# Side-chain changes in a nanobody against a Sphingobacterium fibronectin type III domain

The starting design was a 124-residue nanobody, modelled with all three of its CDR loops against the strands and loops of a fibronectin type III domain-containing protein from Sphingobacterium. All structures and binding outcomes described here were computational estimates, and none was measured.

Target sequence, possibly one domain of the protein: MRLSDTNQSGQARLNFVKQPRVRVYEYCYRRVGTPEEPWSDRITTTSSRNNIIAPLEPGHYYEVRVRAVNSKGAGDWSNTARLLVR

Starting design: EVQLVESGGGLVRAGGSLRLSCAASLRTLTLSRFLFGWFRQDPGKEREFVAAIFWSSGYSSYPDSVKGRFTISKDNARNAVYLQMNNLKPEDTAVYYCAVRSGYGLDPRFFKYWGQGTQVTVSS

Backbone model:
């Protein structure tokens, strides 16, 4: 899983590797801070590539986590990936 | 705990300008963690994102359909948010809503406080 810059300020791009036979994923993000910020609303996607997260405040670190979703429910959250948003 | 009142709507000729205002009334909350948005809605359709501003940083965002024509701004002293709309087109005709949420994201379902709306009509 990778969180990277785009060509536009205040955005991040999420890419991750699909699991076999899983088509639906959820991700959420938050600003990194102390005390710990709550996570964003969950975002549902069928794409593992080029998931755009916007708007984000430039000059702050953000982190993202992803999970697979199937007919029996959601799996465990991934480790986080982190980016300084420009 | 937050009340929002929009004003400044009306009828305008294509190519014209309007400035919408949104006055926020609050008692116990600071605006520092708030994201303000302008949304618009045609009858029978879902609300469309038009502009957003993070209160603390002043960072603003727009969809491509209005970028370069619309500008969101804020006035800390008045607890107000504005939408300057220039070069208006007939497709900009809608009810415009001011809304606010804490946190992140532009999904209107997660904006907790909404104004009652102001009509903008752009004639050709």
């Amino acid at each position: 899983m990778r969180l990277s810059d785009t060509n536009q300020s205040g955005q991040a791009r999420l890419n991750f590797v699909k699991q076999p036979r899983v088509r639906v994923y959820e991700y959420c993000y938050r600003r990194v801070g102390t005390p710990e910020e709550p996570w964003s609303d969950r975002i549902t996607t069928t794409s593992s590539r080029n998931n755009i997260i916007a708007p984000l405040e430039p000059g702050h670190y953000y982190e993202v986590r992803v999970r697979a979703v199937n007919s029996k429910g959601a799996g465990d959250w991934s480790n986080t990936a982190r980016l300084l948003v420009r | 705990e937050v009340q929002l009142v929009e004003s400044g709507g009306g009828l305008v000729r294509a190519g014209g300008s309007l400035r919408l205002s949104c006055a926020a009334s609050l008692r116990t909350l600071t605006l520092s963690r708030f994201l303000f948005g302008w949304f618009r809605q045609d009858p029978g359709k879902e609300r469309e994102f038009v502009a957003a501003i993070f209160w603390s940083s002043g960072y603003s965002s727009y969809p491509d359909s209005v970028k370069g024509r619309f500008t969101i701004s804020k006035d800390n002293a008045r607890n107000a948010v504005y939408l300057q709309m220039n070069n208006l087109k007939p497709e900009d005709t809608a009810v415009y809503y001011c809304a606010v949420r804490s946190g992140y994201g532009l999904d209107p379902r997660f904006f907790k406080y909404w104004g009652q709306g102001t009509q903008v009509t752009v004639s050709s």

Numbering runs sequentially along each chain, without an antibody scheme, and residues belong to the binder unless assigned to the target. In CDR1, R33 formed a salt bridge with target E37 while lying near the like charge of target R31. CDR2 met the target's P55–P58 loop through F54, S57, Y59 and S61. In CDR3, Y104 lay against the target's strands, L106 rested on target P55, and R101 and F110 engaged target D41. Each new design was made from, and compared with, the best so far, called the baseline.

## Y104S/F110G

Both changes removed a ring from CDR3. Y104 had touched target Y29, R30, R31, S40 and Y62 and hydrogen-bonded to the target's R31 backbone, while F110 had leaned on target D41. The design ranked better and became the baseline. S104 hydrogen-bonded to target Y62, and the G110 backbone to target D41. R33 and S57 gained hydrogen bonds, although R101 lost its salt bridge. Smaller residues may have let the loops settle more favorably, but neither change was tested alone.

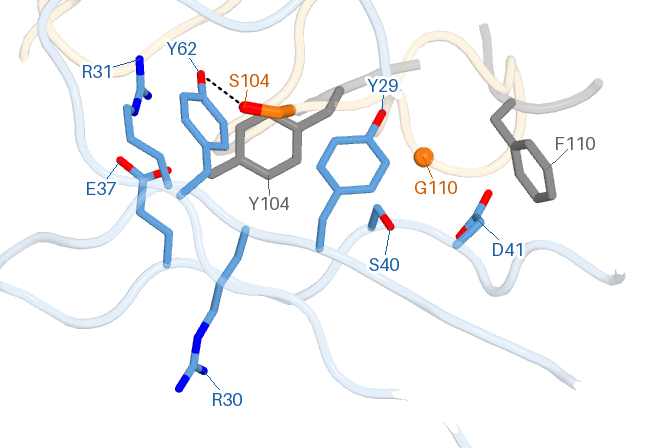
Y104S/F110G near target Y29, R31, D41 and Y62, with old side chains gray, new ones orange and target residues blue. Only one of the repeated predictions is pictured each time, with dashes for its possible hydrogen bonds; a bond that most other predictions lack is treated as absent in the text.

## Y59N/S104I

Y59 in CDR2 had contacted target G10 and P58 and hydrogen-bonded to the target's S9 backbone, while S104 had bonded to target Y62. Replacing both was predicted to impair binding severely, and the nanobody could not be placed reliably. Loss of the tyrosine contacts, a branched nonpolar group at 104, or both could have been responsible.

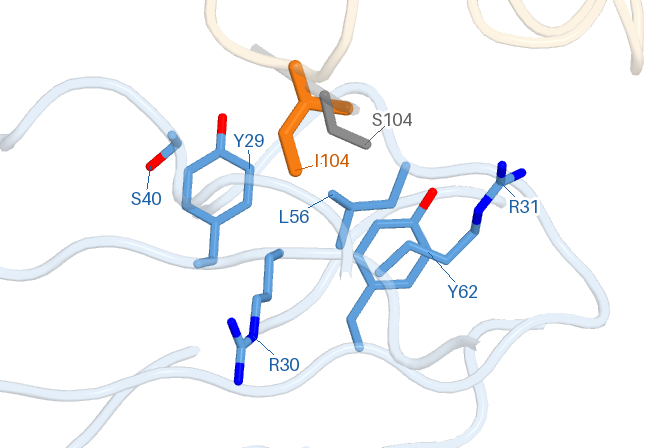
S104I beside target Y29, R30, R31 and Y62.

## R33I/S61I/R109N

R33 in CDR1 and R109 in CDR3 had formed salt bridges with target E37 and D41, respectively, and S61 in CDR2 had touched target P55. This design ranked far worse. No dependable arrangement of the complex emerged, plausibly because those acidic target residues lost their charged partners, though the bulkier I61 may have contributed.

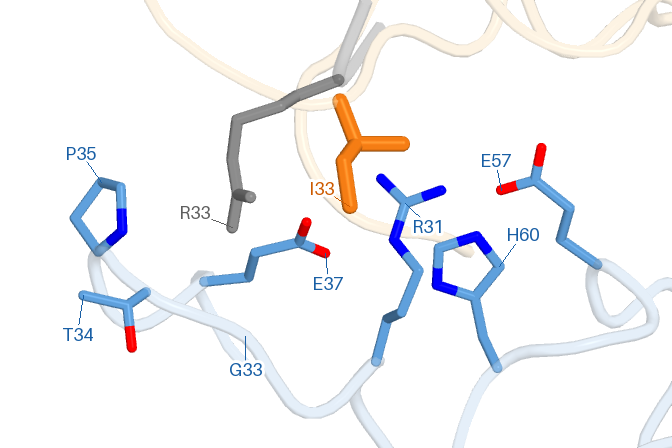
R33I overlaid on the earlier pose, near target R31, P35 and E37.

## L106W

L106 in CDR3 had rested against target P55. With tryptophan there, the nanobody was much less likely to bind, by the model, and its position became uncertain. This isolated change suggested that the space beside the proline suited leucine but could not hold a large, rigid indole.

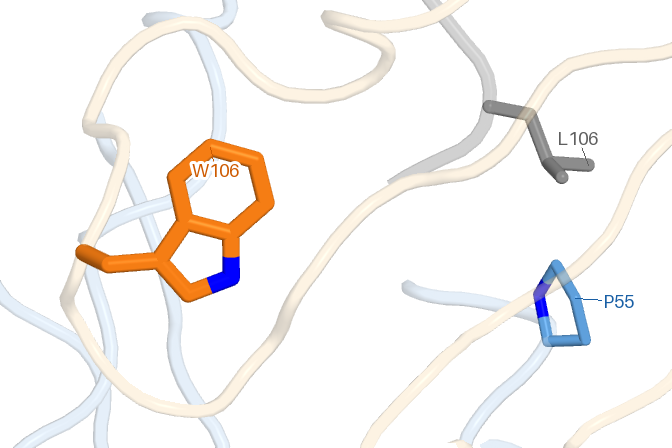
L106W overlaid on the earlier pose, beside target P55.

## Y59S/D107N

Y59 had reached target S9, G10 and P58, while D107 in CDR3 had sat against target D41 despite their shared negative charge. The modelled interface deteriorated. S59 only grazed target P58, and N107 kept the contact with target D41 without the repulsion. Any electrostatic relief apparently failed to repay the lost tyrosine contacts.

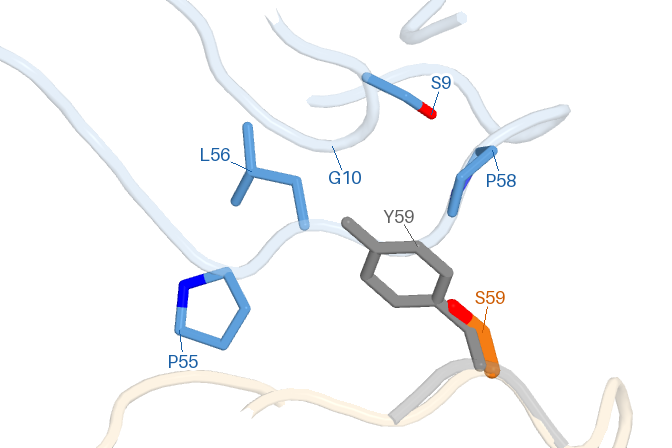
Y59S among target S9, G10 and P58.

## D107R/G110K

These changes put positive charges in CDR3, where D107 had touched target D41 and the G110 backbone had hydrogen-bonded to it. The pair was predicted to destabilize the complex greatly. K110 made a salt bridge with target D41, but R107 scarcely reached it. Long cationic side chains near R109 may have crowded or repelled one another, outweighing the new ion pair.

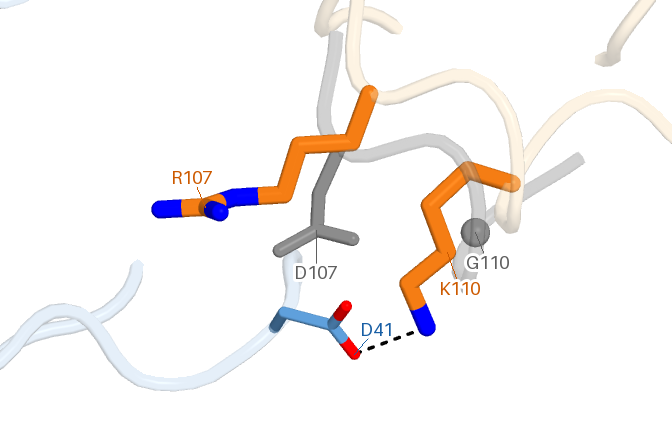
D107R/G110K around target D41.

## Y59S/S61D

Within CDR2, Y59 had spanned target S9, G10 and P58, and S61 had contacted target P55. The combination was predicted to improve binding and was carried forward. S59 hydrogen-bonded to the target's L56 backbone, D61 lay against target A54 and P55, and A52 gained contact with target P55, although R33 lost some contacts. Because Y59S had also appeared in a design that ranked worse, its value seemed to depend on context, with D61 perhaps helping CDR2 fit along the target loop.

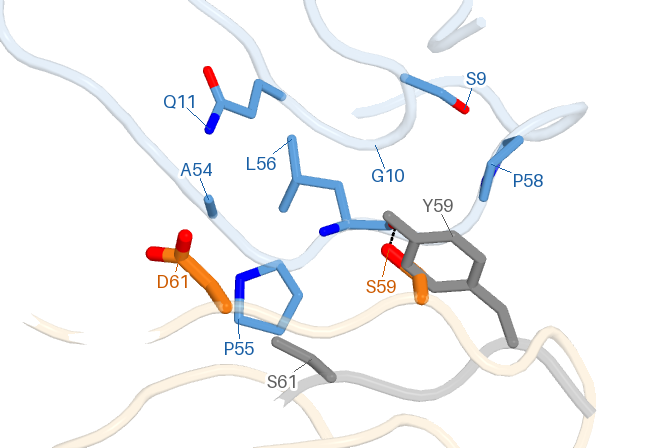
Y59S/S61D along target A54, P55, L56 and P58.

## G105V

G105 in CDR3 had made only glancing contact with target Y29 and S40. The valine design ranked far below the baseline and yielded no trustworthy binding geometry. The loop probably needed either the small size of glycine or the backbone angles it permits.

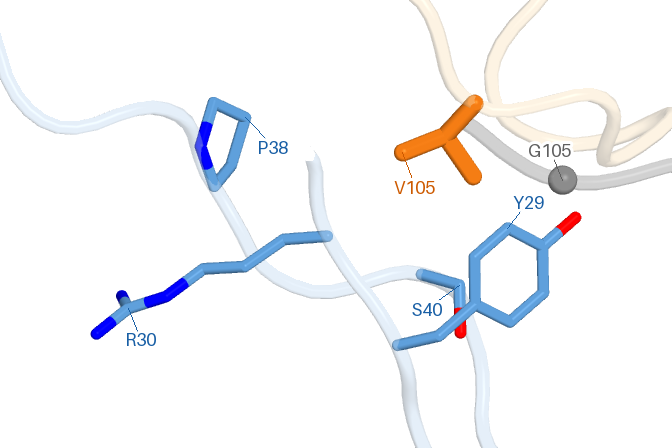
G105V near target Y29, R30, P38 and S40.

## S56N/S59D/G105W

In CDR2, S56 had hydrogen-bonded to target E57 and S59 to the target's L56 backbone, while G105 had brushed target Y29 and S40. Predicted binding fell sharply, leaving the nanobody without a well-defined placement. Bulk at 105 was a likely cause, given the valine result, and D59 might also have been repelled by target E57.

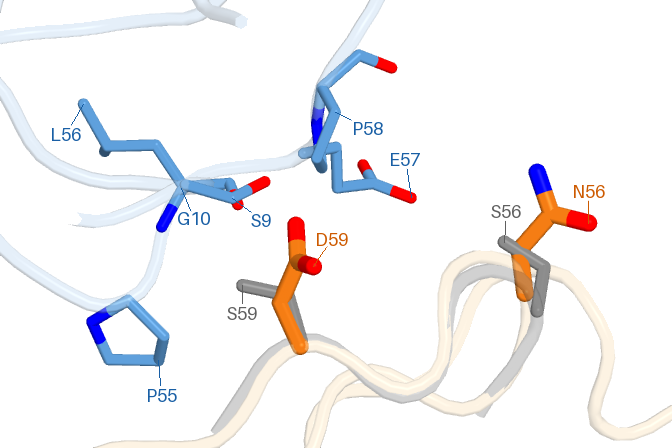
S56N/S59D overlaid on the earlier pose, near target L56, E57 and P58.

## D61I/S104H

In the baseline, D61 lay against target A54 and P55, and S104 now touched target Y29. Changing both made binding far less likely, by the model. The new contacts could not be assigned with confidence, but either small polar residue may have occupied a space unsuited to its larger replacement.

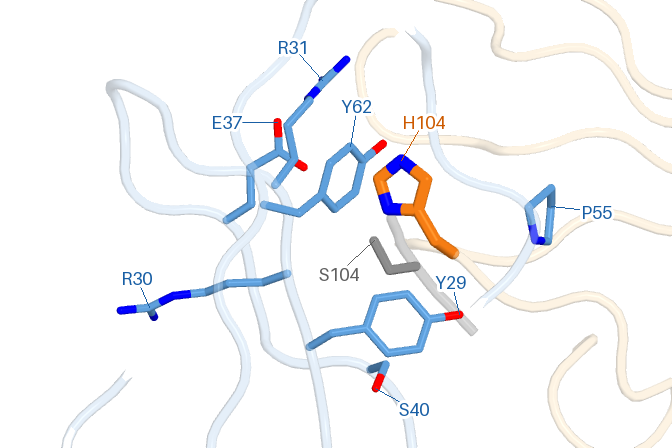
S104H near target Y29, R31, S40 and Y62.

## S59P

S59 in CDR2 had donated a hydrogen bond to the target's L56 backbone. With proline, the ranking was essentially unchanged, and the baseline kept serine. P59 nestled against target P58, so a nonpolar contact may have roughly compensated for the lost bond.

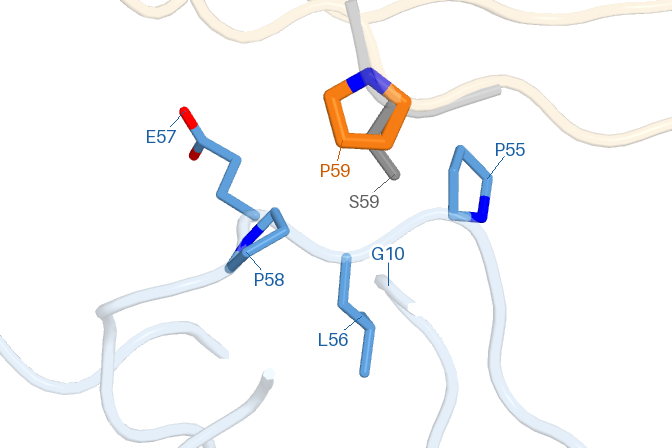
S59P beside target L56, E57 and P58.

## D107Q

D107 in CDR3 had still held its negative charge against target D41. Glutamine was predicted to stabilize the complex, and this design became the baseline. Q107 kept that contact and added a hydrogen bond to the target's R42 backbone. The G105 backbone also bonded to target Y29, and R109 settled against target D41. The neutral, longer side chain probably removed repulsion while reaching a new partner.

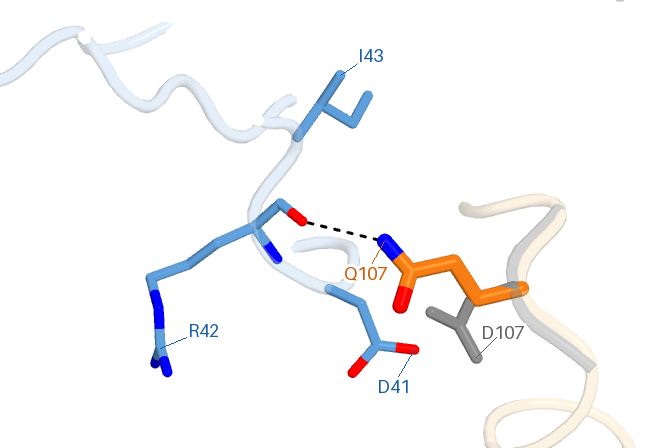
D107Q beside target D41, R42 and I43.

## S102T

S102 in CDR3 had made no persistent contact with the target. With threonine, the modelled interface deteriorated markedly. The nanobody adopted a different pose, in which T102 touched target D41 and formed hydrogen bonds with it. The added methyl group may have reshaped the loop, gaining local contacts at the expense of the overall fit.

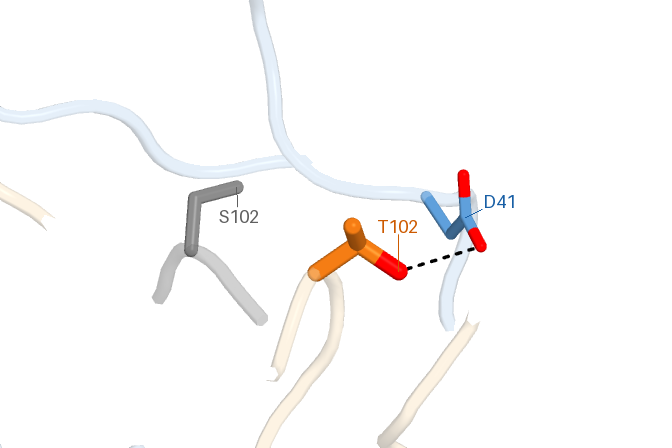
S102T near target D41, with the old binder overlaid on the new pose.

## S56D/S59N

The CDR2 serines S56 and S59 had hydrogen-bonded to target E57 and the target's L56 backbone, respectively. The design ranked much worse, with no credible docked arrangement. An aspartate facing target E57 would be expected to repel it, although the effect of N59 could not be separated.

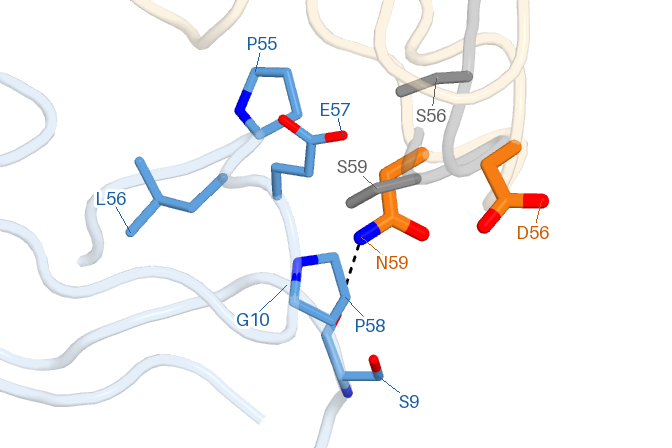
S56D/S59N near target P55, L56, E57 and P58.

## L29S/T30S/W55F

L29 and T30 in CDR1 and W55 in CDR2 had all lacked lasting contact with the target. The modelled interface improved, and all three changes were retained. The replacements made no steady contact either, so the contacts did not explain the gain.

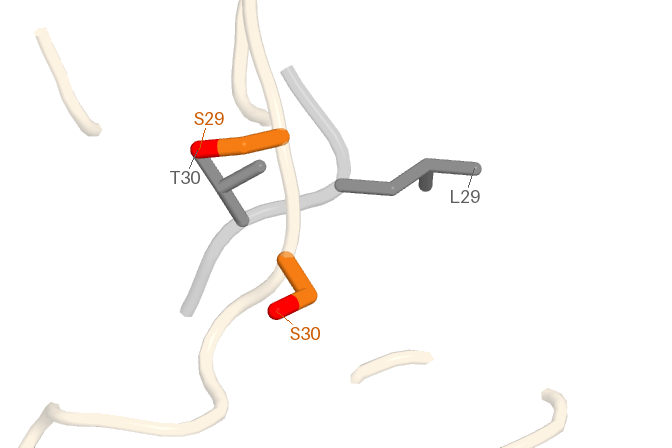
L29S/T30S, with no target residue close enough to be drawn.

## S104Y/Q107N

In CDR3, S104 had touched target Y29, while Q107 had engaged target D41 and the target's R42 backbone. Restoring tyrosine and shortening the amide was predicted to impair binding heavily, and no reliable pose was found. Asparagine may have fallen short of the backbone, or the tyrosine accommodated in the starting design may no longer have fitted.

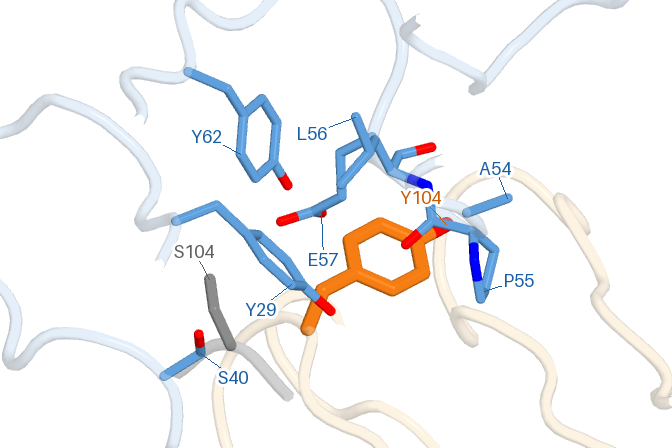
S104Y overlaid on the earlier pose, near target Y29, S40 and Y62.

## D61F/S104H

Rings replaced D61, which had contacted target A54 and P55, and S104, which had contacted target Y29. The design ranked far worse. F61 touched target P55 and H104 touched target Y29 and I43, but the pose shifted. CDR1 gained contacts, while A52 left target P55 and the S59 and G105 hydrogen bonds disappeared. The added bulk probably displaced the nanobody from a better fit.

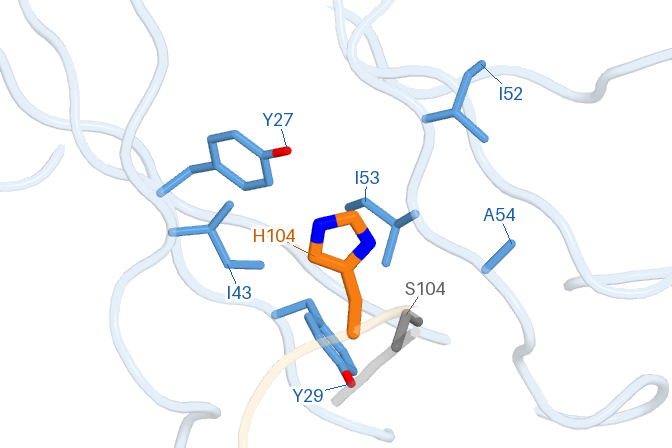
S104H near target Y27, Y29 and I43, with the old binder overlaid on the new pose.

## The final design and the target's preferences

The best design combined L29S/T30S/W55F/Y59S/S61D/Y104S/D107Q/F110G. It ranked far better than the starting design, and its interface was predicted with confidence.

Final sequence: EVQLVESGGGLVRAGGSLRLSCAASLRTSSLSRFLFGWFRQDPGKEREFVAAIFFSSGSSDYPDSVKGRFTISKDNARNAVYLQMNNLKPEDTAVYYCAVRSGSGLQPRGFKYWGQGTQVTVSS

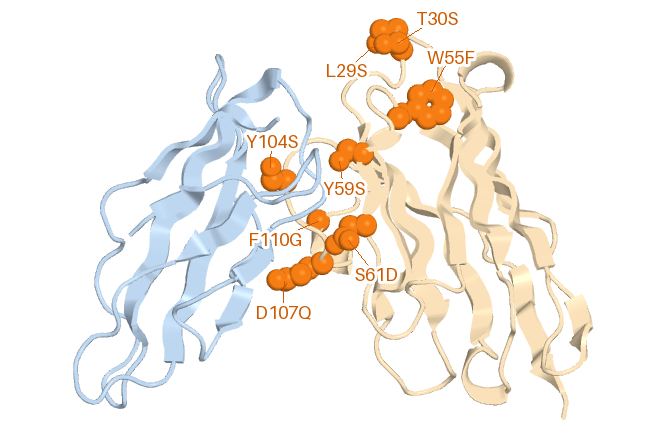
The final complex, with the target pale blue, the binder pale orange and side chains that differ from the start as orange spheres.

The predictions favored a binder that surrounded target P55 with A52, F54, D61 and L106, combining nonpolar surfaces with a small polar residue at 61. Beside them, S59 bonded to the target's L56 backbone, though proline served about as well. At the target's acidic sites, the preferred design kept arginines at 33 and 109 for target E37 and D41, with a neutral glutamine at 107 long enough to reach the target's R42 backbone. Against target Y29, it used the small S104 and G105.

The predictions most clearly disfavored enlarging S102, G105 or L106, where each single change tried ranked far worse. Combined changes also argued, less directly, against bulky residues at 61 and 104, an acid at 56, loss of the arginines, and paired positive charges at 107 and 110. Overall, the model favored compact side chains that preserved the fit of the loops, and an added salt bridge or hydrogen bond did not by itself ensure better predicted binding.